Mutational refinement of a nanobody against a DUF4296 domain-containing protein

The starting design was a nanobody of 121 residues for which no reliable placement was found on its target, a DUF4296 domain-containing protein from a Deltaproteobacteria bacterium.

Target sequence: MFRRVVLLLTLSALSACVWRSYESIVEVHLTVLLQMTDKLCGIGEDAHVPAAADMAEFTYPAQRGRQFLRQFQRYAERSSYKDFGEFLDHYEAMLKRVDAARVNPESWHAERPLQLRDRALLSHLAATIRRDLKG

Starting nanobody: QVQLQESGGGLVQPGGSLRLSCAASGRDLSYYLVSWFRQAPGKEREFVATAFLSSPSTFYADSVQGRFTVSRDNAKNTVYLQMNSLKPEDTAVYYCAIDRYSRSSTEDPYWGQGTQVTVSS

In silico complex, binder last:
């Protein structure tokens, strides 16, 4: 009896430690999406144009972010939740533009300045979301 | 088809101000993300400022934050860049560009022809 109660309390505490809070899960998504943004933008004009298979690597983290938003709809009125939705909208729009441009060398050449802008914008949005998570 | 025309460039002394305009025809700018870029001789084109759709949000490069202001006039289908406290390093050709801010669009971005800004004594 006593040892099982202690074990259950210990498992409860370990479960709480394994379960991520809303704030920590948003932070993980932002970190991964920013890493993908940096990787995508580093494939610029004079580097290798992304292959179709590479696009899945960039798309999957956004799908995970959308799944998170569906799971956490109870937070939908928070600024951080709304701003993360906008972050994903911008990130996905960037992917769509890049996917369209990668198949045409002339379009790809014009894409570089927009990629650098998108990197800066997404970094700014992430900083805003992070600030809102602490408030 | 789509035409973006920048105007308002010119020669100005350090510390001065200029207001650039980007007027569009063939597209309603209220459906587009509108951005300003600049390119100095021998340098890559760099981001300056963005006006989000319907103008509740704006974003600036660090080098111009606090000195430049972007705004929209949807009735005139025009975006403005107010540039204050100009420095010699702001000398460049300034371009406006628009792209569809939508996950459902593959429309290519559109670029204006550019307007020269020169900040010199």
């Amino acid at each position: 009896m006593f040892r099982r109660v202690v074990l259950l309390l210990t498992l409860s505490a370990l479960s709480a430690c394994v379960w991520r809070s809303y704030e920590s899960i948003v932070e993980v998504h932002l970190t991964v999406l920013l890493q993908m943004t940096d990787k995508l933008c580093g494939i610029g004009e004079d580097a290798h144009v992304p292959a179709a298979a590479d696009m899945a690597e960039f798309t999957y983290p956004a799908q995970r972010g959308r799944q998170f938003l569906r799971q956490f709809q109870r937070y939908a009125e928070r600024s951080s939740y709304k701003d993360f939705g906008e972050f994903l909208d911008h990130y996905e729009a960037m992917l769509k533009r890049v996917d369209a441009a990668r198949v045409n060398p002339e379009s790809w050449h014009a894409e570089r300045p927009l990629q650098l802008r998108d990197r800066a914008l997404l970094s700014h949005l992430a900083a805003t979301i992070r600030r809102d998570l602490k408030g | 088809q789509v035409q973006l025309q920048e105007s308002g460039g010119g020669l100005v002394q350090p510390g001065g101000s200029l207001r650039l305009s980007c007027a569009a025809s063939g597209r309603d700018l209220s459906y587009y993300l509108v951005s300003w870029f600049r390119q100095a001789p021998g340098k890559e084109r760099e981001f300056v400022a963005t006006a989000f759709l319907s103008s509740p949000s704006t974003f600036y490069a660090d080098s111009v934050q606090g000195r430049f202001t972007v705004s929209r006039d949807n009735a005139k289908n025009t975006v403005y860049l107010q540039m204050n406290s100009l420095k010699p390093e702001d000398t460049a050709v300034y371009y406006c560009a628009i792209d569809r801010y939508s996950r459902s669009s593959t429309e290519d971005p559109y670029w204006g022809q550019g307007t020269q800004v020169t900040v010199s004594s």

All structures and outcomes described here came from computational prediction, and none from an assay. Each design was made from the best one so far, the incumbent, and compared with it. Residues were numbered sequentially along each chain, not by an antibody convention.

Binding was first evaluated for serine 35 to tyrosine in CDR1 with threonine 50 to isoleucine in CDR2, a pair predicted to hurt it. Both mutations enlarged small polar side chains, but neither this design nor its parent could be placed reliably, so contacts offered no explanation. The starting design was kept.

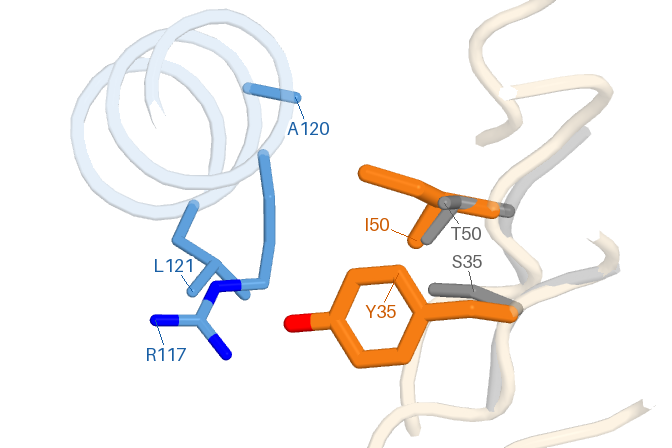
Serine 35 to tyrosine and threonine 50 to isoleucine near target Arg117, Ala120 and Leu121, with the old binder laid onto the new pose, old side chains gray, new ones orange and target residues blue. The close-ups each come from a single predicted structure, whose polar contacts are dashed; the text goes by what most predictions agree on, which may be fewer bonds.

With phenylalanine 52 to leucine in CDR2, the modelled hold on the target tightened. The nanobody now took up a definite position, with its Leu52 against target Leu121. A smaller aliphatic side chain probably fitted this hydrophobic spot better than a rigid ring. This design became the incumbent.

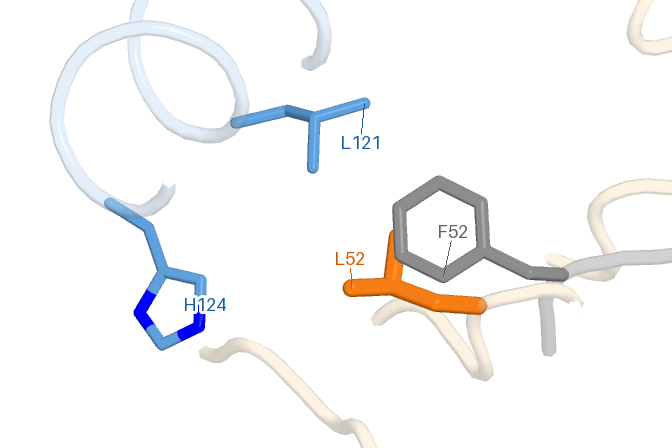
Phenylalanine 52 to leucine beside target Leu121 and His124.

Serine 35 to lysine was a large loss for predicted binding. In the incumbent, Ser35 formed a hydrogen bond to target Arg117, whereas the variant had no dependable placement. Lysine presumably crowded the site and brought a positive charge up to the arginine. Serine was retained.

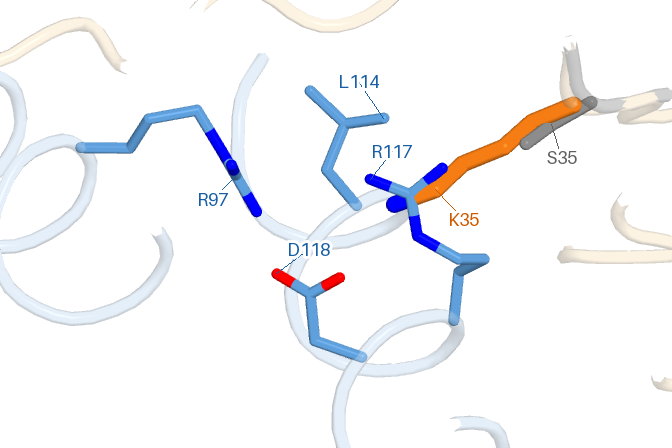
Serine 35 to lysine, laid onto the earlier pose, with target Arg97, Leu114, Arg117 and Asp118.

For serine 35 to arginine with phenylalanine 59 to tyrosine in CDR2, computed binding was far lower, and both were discarded. The incumbent's Phe59 lay against target Ala120, Leu121 and His124, but the variant's position was uncertain. Arginine may have repeated the difficulty of lysine near target Arg117, although the two mutations were not separated.

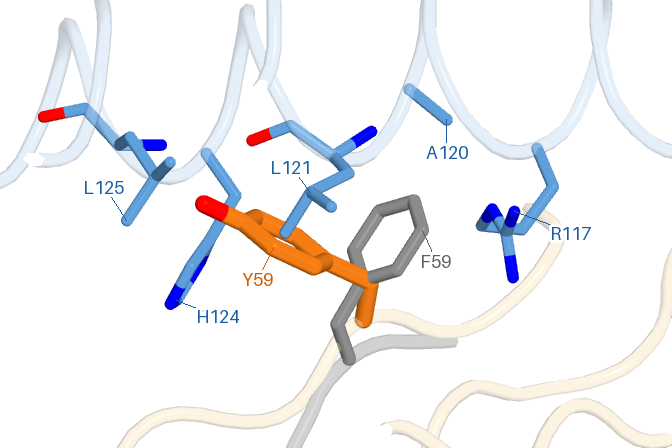
Phenylalanine 59 to tyrosine, laid onto the earlier pose, near target Ala120, Leu121 and His124.

Leucine 33 to phenylalanine in CDR1 yielded a binder predicted to grip the target far less firmly than the incumbent. Leu33 had rested on target His90, and with phenylalanine no trustworthy arrangement emerged. The ring was perhaps too bulky for the space beside the histidine, and leucine stayed.

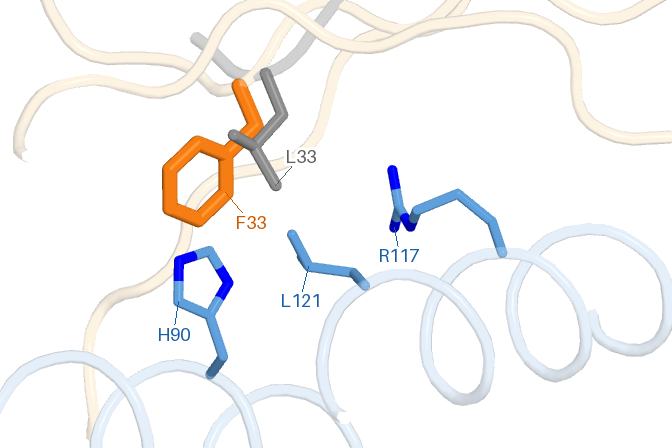
Leucine 33 to phenylalanine with target His90, Arg117 and Leu121.

Serine 54 to lysine in CDR2 was a likely improvement in the prediction and was carried forward. Both side chains only grazed target Glu86, and a salt bridge between binder Arg103 and target Asp89 disappeared. A positive charge might have suited this acidic stretch of helix, but the contacts did not account for the gain.

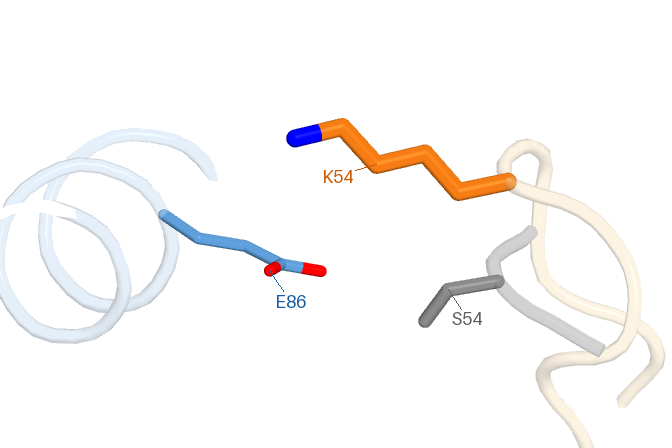
Serine 54 to lysine beside target Glu86.

Binding was next evaluated for serine 35 to glutamate with aspartate 99 to methionine in CDR3, which hurt it severely in the model. Binder Asp99 had formed salt bridges with target Arg97 and Arg117, and Ser35 a hydrogen bond with the latter. The variant could not be positioned with confidence and was dropped. Methionine removed a charge that the new glutamate apparently could not replace, though either mutation could have been responsible.

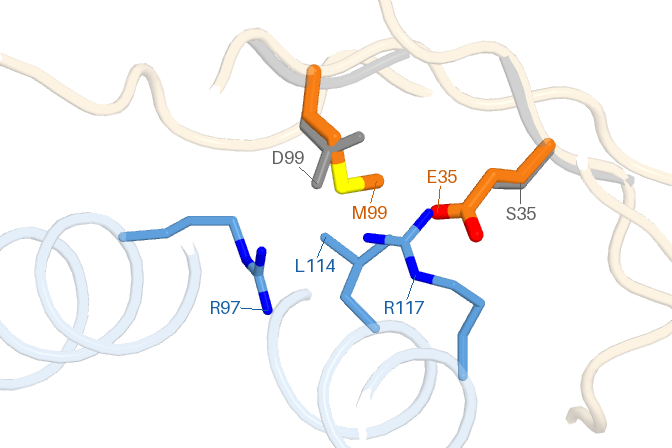
Aspartate 99 to methionine and serine 35 to glutamate, laid onto the earlier pose, with target Arg97, Leu114 and Arg117.

With threonine 106 to serine in CDR3, the predicted hold tightened, giving a new incumbent. The mutation removed a methyl group and kept the hydroxyl. Contact with target Lys96 and Ala100 was marginal before and after, leaving the benefit unexplained.

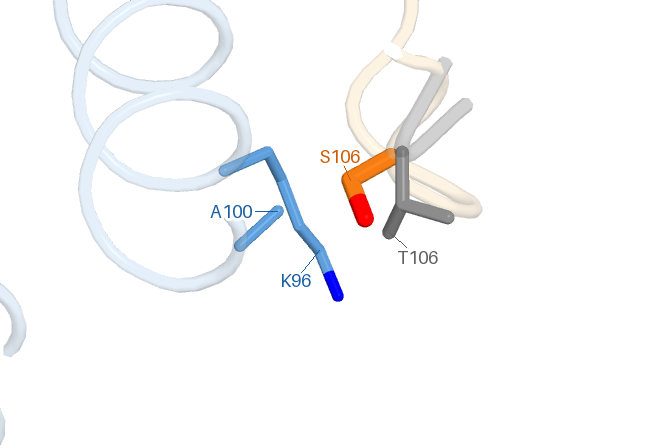
Threonine 106 to serine near target Lys96 and Ala100.

Phenylalanine 59 to tyrosine with serine 104 to glycine in CDR3 was a large loss for computed binding. Tyr59 kept target Leu121 and His124 but gave up Ala120, which met the binder's framework Phe47 instead. Gly104 brushed target Lys96, where serine had had no lasting partner. The added hydroxyl may have suited the largely nonpolar patch poorly, or glycine may have loosened the loop. Neither was kept.

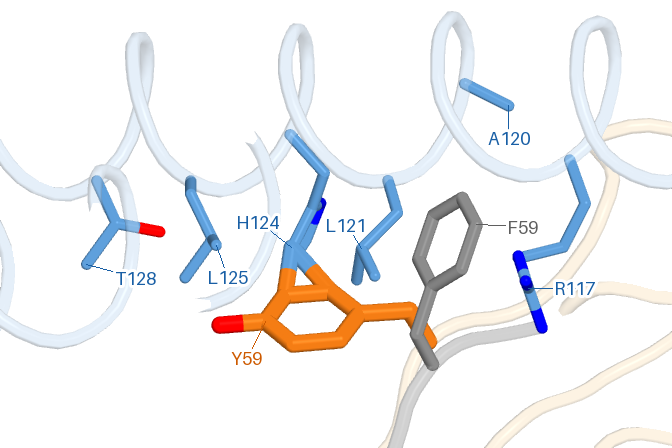
Phenylalanine 59 to tyrosine among target residues including Ala120, Leu121 and His124.

For threonine 58 to isoleucine in CDR2 with aspartate 99 to glutamate, predicted binding was higher, and both entered the incumbent. Position 58 had no consistent target contact in either form, while Glu99 preserved the salt bridges to target Arg97 and Arg117. Elsewhere, target Glu86 gained packing from binder Leu52 and backbone hydrogen bonds with Leu53 and Lys54. The longer acid may have let CDR2 settle closer, although isoleucine could equally have reshaped that loop.

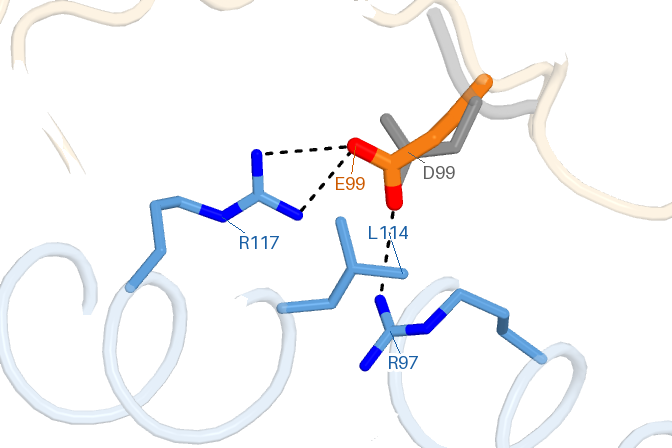
Aspartate 99 to glutamate with target Arg97, Leu114 and Arg117.

Serine 35 to threonine with leucine 52 to phenylalanine yielded a binder expected to grip far less firmly, and the incumbent stood. Thr35 retained the hydrogen bond to target Arg117. Phe52 still met target Leu121 but no longer Glu86, which also lost its backbone hydrogen bond with binder Ser55. The earlier preference for leucine pointed to the ring as a cause, without clearing threonine.

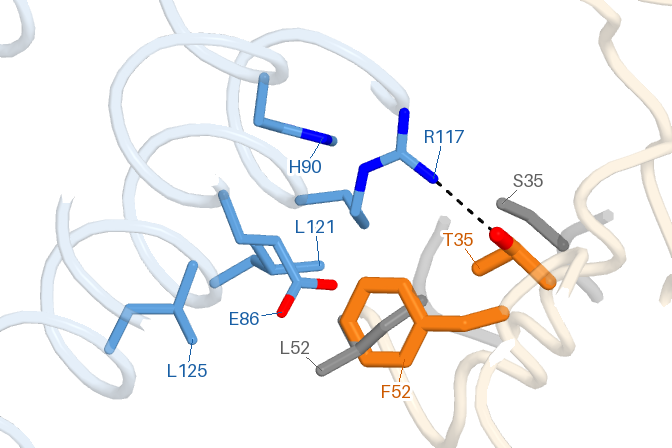
Leucine 52 to phenylalanine and serine 35 to threonine near target Glu86, Arg117 and Leu121.

Leucine 53 to histidine in CDR2 was predicted to be a major setback and was rejected. Leu53 had lain against target Asp89 and His90 and made a backbone hydrogen bond to Glu86, whereas histidine found no stable contact. Binder residues 52, 54 and 55 also lost their interactions with Glu86, and new packing of binder Tyr101 on His90 did not compensate. Leucine thus appeared to seat the whole loop.

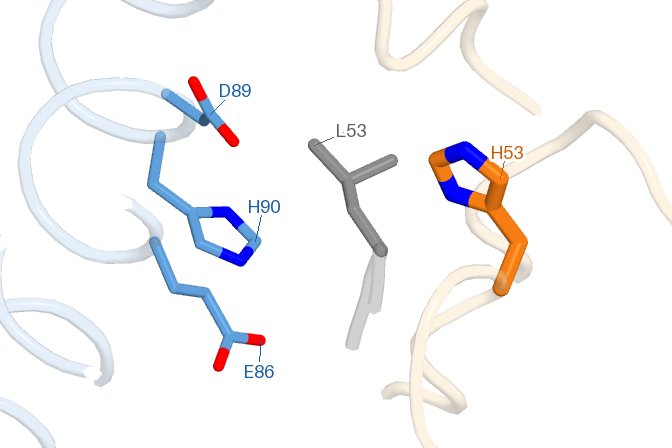
Leucine 53 to histidine with target Glu86, Asp89 and His90.

Binding was then evaluated for lysine 54 to glutamine, which was computed to hurt it greatly. By this stage Lys54 formed a salt bridge with target Asp89 and a backbone hydrogen bond with Glu86, while glutamine offered only a hydrogen bond to Asp89. Binder Leu52 and Leu53 lost contacts as well, although Tyr101 engaged target His90. The charge pair probably helped to secure CDR2, and lysine was kept.

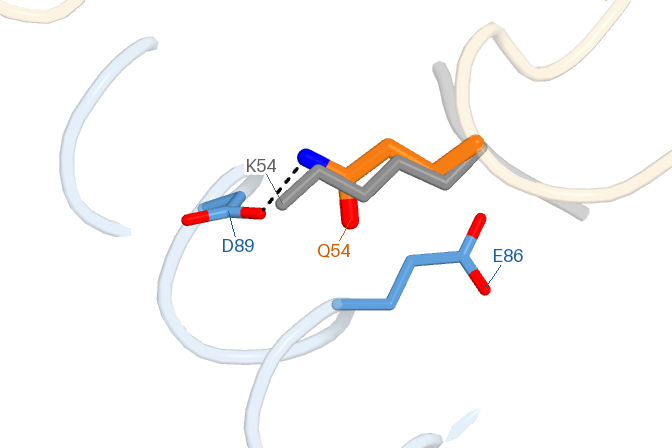
Lysine 54 to glutamine beside target Glu86 and Asp89.

With leucine 33 to proline and serine 104 to lysine, the modelled hold loosened, so neither was adopted. Pro33 still touched target His90, and position 104 remained without a steady partner. Binder Leu53 lost its packing on His90, which may have outweighed gains that included hydrogen bonds from binder Thr50 to target Arg117 and from Ser55 to target Asp83. The share of each mutation was unresolved.

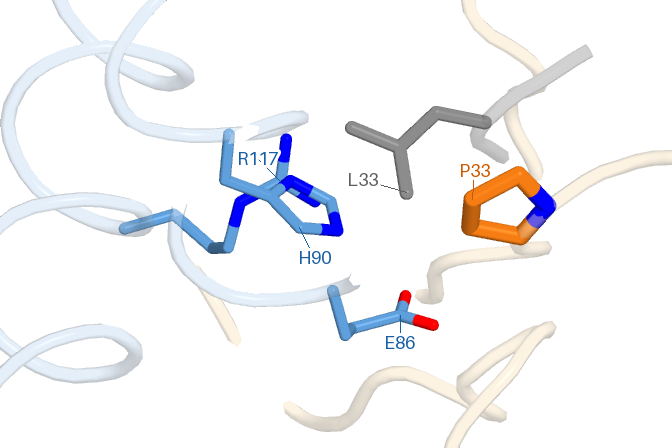
Leucine 33 to proline with target Glu86, His90 and Arg117.

Leucine 53 to arginine with phenylalanine 59 to isoleucine was a loss for predicted binding and left the incumbent in place. Ile59 reached the same target residues as phenylalanine. Arg53, however, gave up the packing on target Asp89 and His90 and only skimmed Glu86, and the loop's backbone hydrogen bonds to Glu86 vanished despite some new packing elsewhere. The resemblance to the histidine design suggested, but did not isolate, position 53 as the cause.

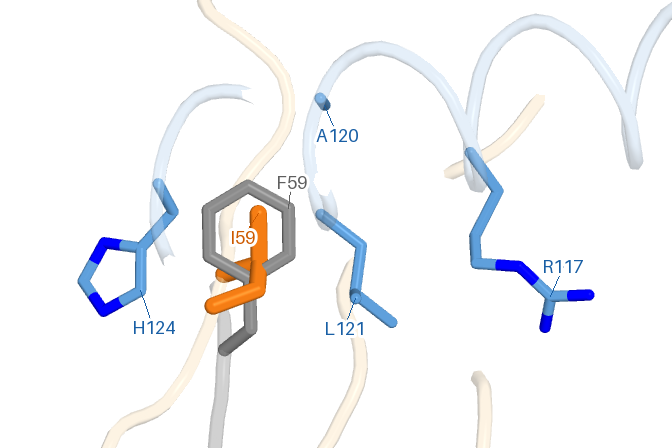
Phenylalanine 59 to isoleucine with target Arg117, Ala120, Leu121 and His124.

For tyrosine 101 to lysine with arginine 103 to glutamate, both in CDR3, computed binding was higher, and the pair was accepted. Tyr101 had rested on target Ala93, whereas lysine made no persistent contact. Arg103 had formed a salt bridge with target Glu92 and a backbone hydrogen bond with Lys96, but sat near the like charge of target Arg66; Glu103 merely grazed Lys96. Relief of that repulsion was a possible reason, although the mostly lost contacts explained the gain poorly and neither mutation was tested alone.

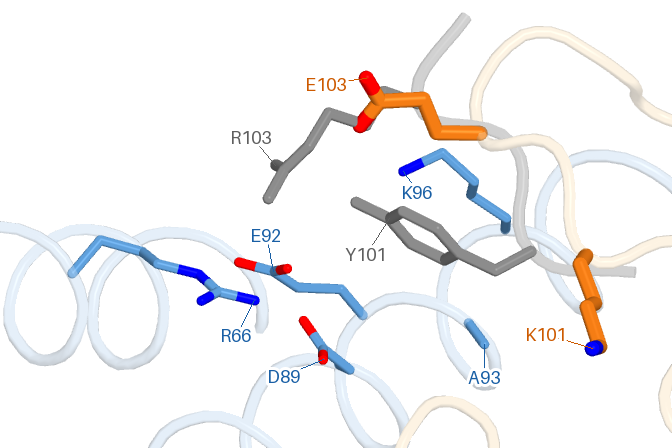
Arginine 103 to glutamate and tyrosine 101 to lysine near target Arg66, Glu92, Ala93 and Lys96.

This design was the best overall, with a confidently modelled interface and predicted binding far better than at the start. It carried Leu52, Lys54, Ile58, Glu99, Lys101, Glu103 and Ser106 in place of the original residues.

Final nanobody: QVQLQESGGGLVQPGGSLRLSCAASGRDLSYYLVSWFRQAPGKEREFVATALLKSPSIFYADSVQGRFTVSRDNAKNTVYLQMNSLKPEDTAVYYCAIERKSESSSEDPYWGQGTQVTVSS

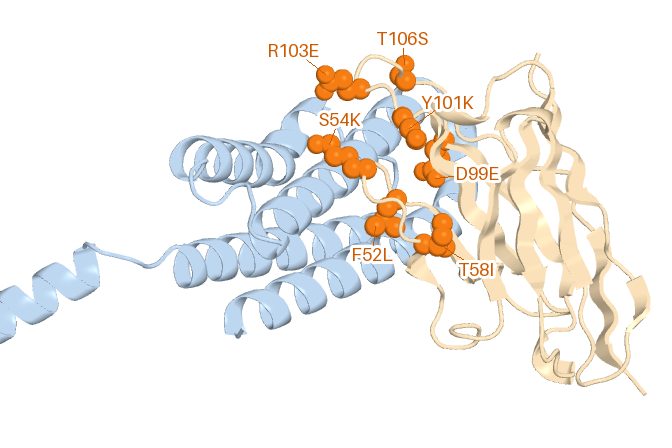
The whole final complex, with the target pale blue, the binder pale orange and side chains that differ from the start as orange spheres.

Taken together, the predictions favored a binder that matched two oppositely charged regions on the target's helices and covered the surface between them. At target Glu86, Asp89 and His90, they favored leucines at binder positions 52 and 53 and a positive lysine at 54, with residues 53 to 55 making backbone hydrogen bonds to Glu86. At target Arg97 and Arg117, they favored an acid at binder position 99 and a small hydrogen-bonding serine at 35. Hydrophobic packing came from binder Leu33 on target His90, Leu52 on Leu121, and Phe59 on Ala120, Leu121 and His124. Binder Phe37, Arg45, Phe47, Pro109 and Trp111 covered target Pro113, Leu114 and Arg117, but were never varied.

The predictions disfavored phenylalanine at binder positions 33 and 52, lysine at 35, histidine at 53 and neutral glutamine at 54. Other enlargements of Ser35, arginine at 53, replacement of Phe59 and removal of the acid at 99 also accompanied losses, though only in paired mutations. At positions 101, 103 and 106, the favored residues needed little direct contact with the target.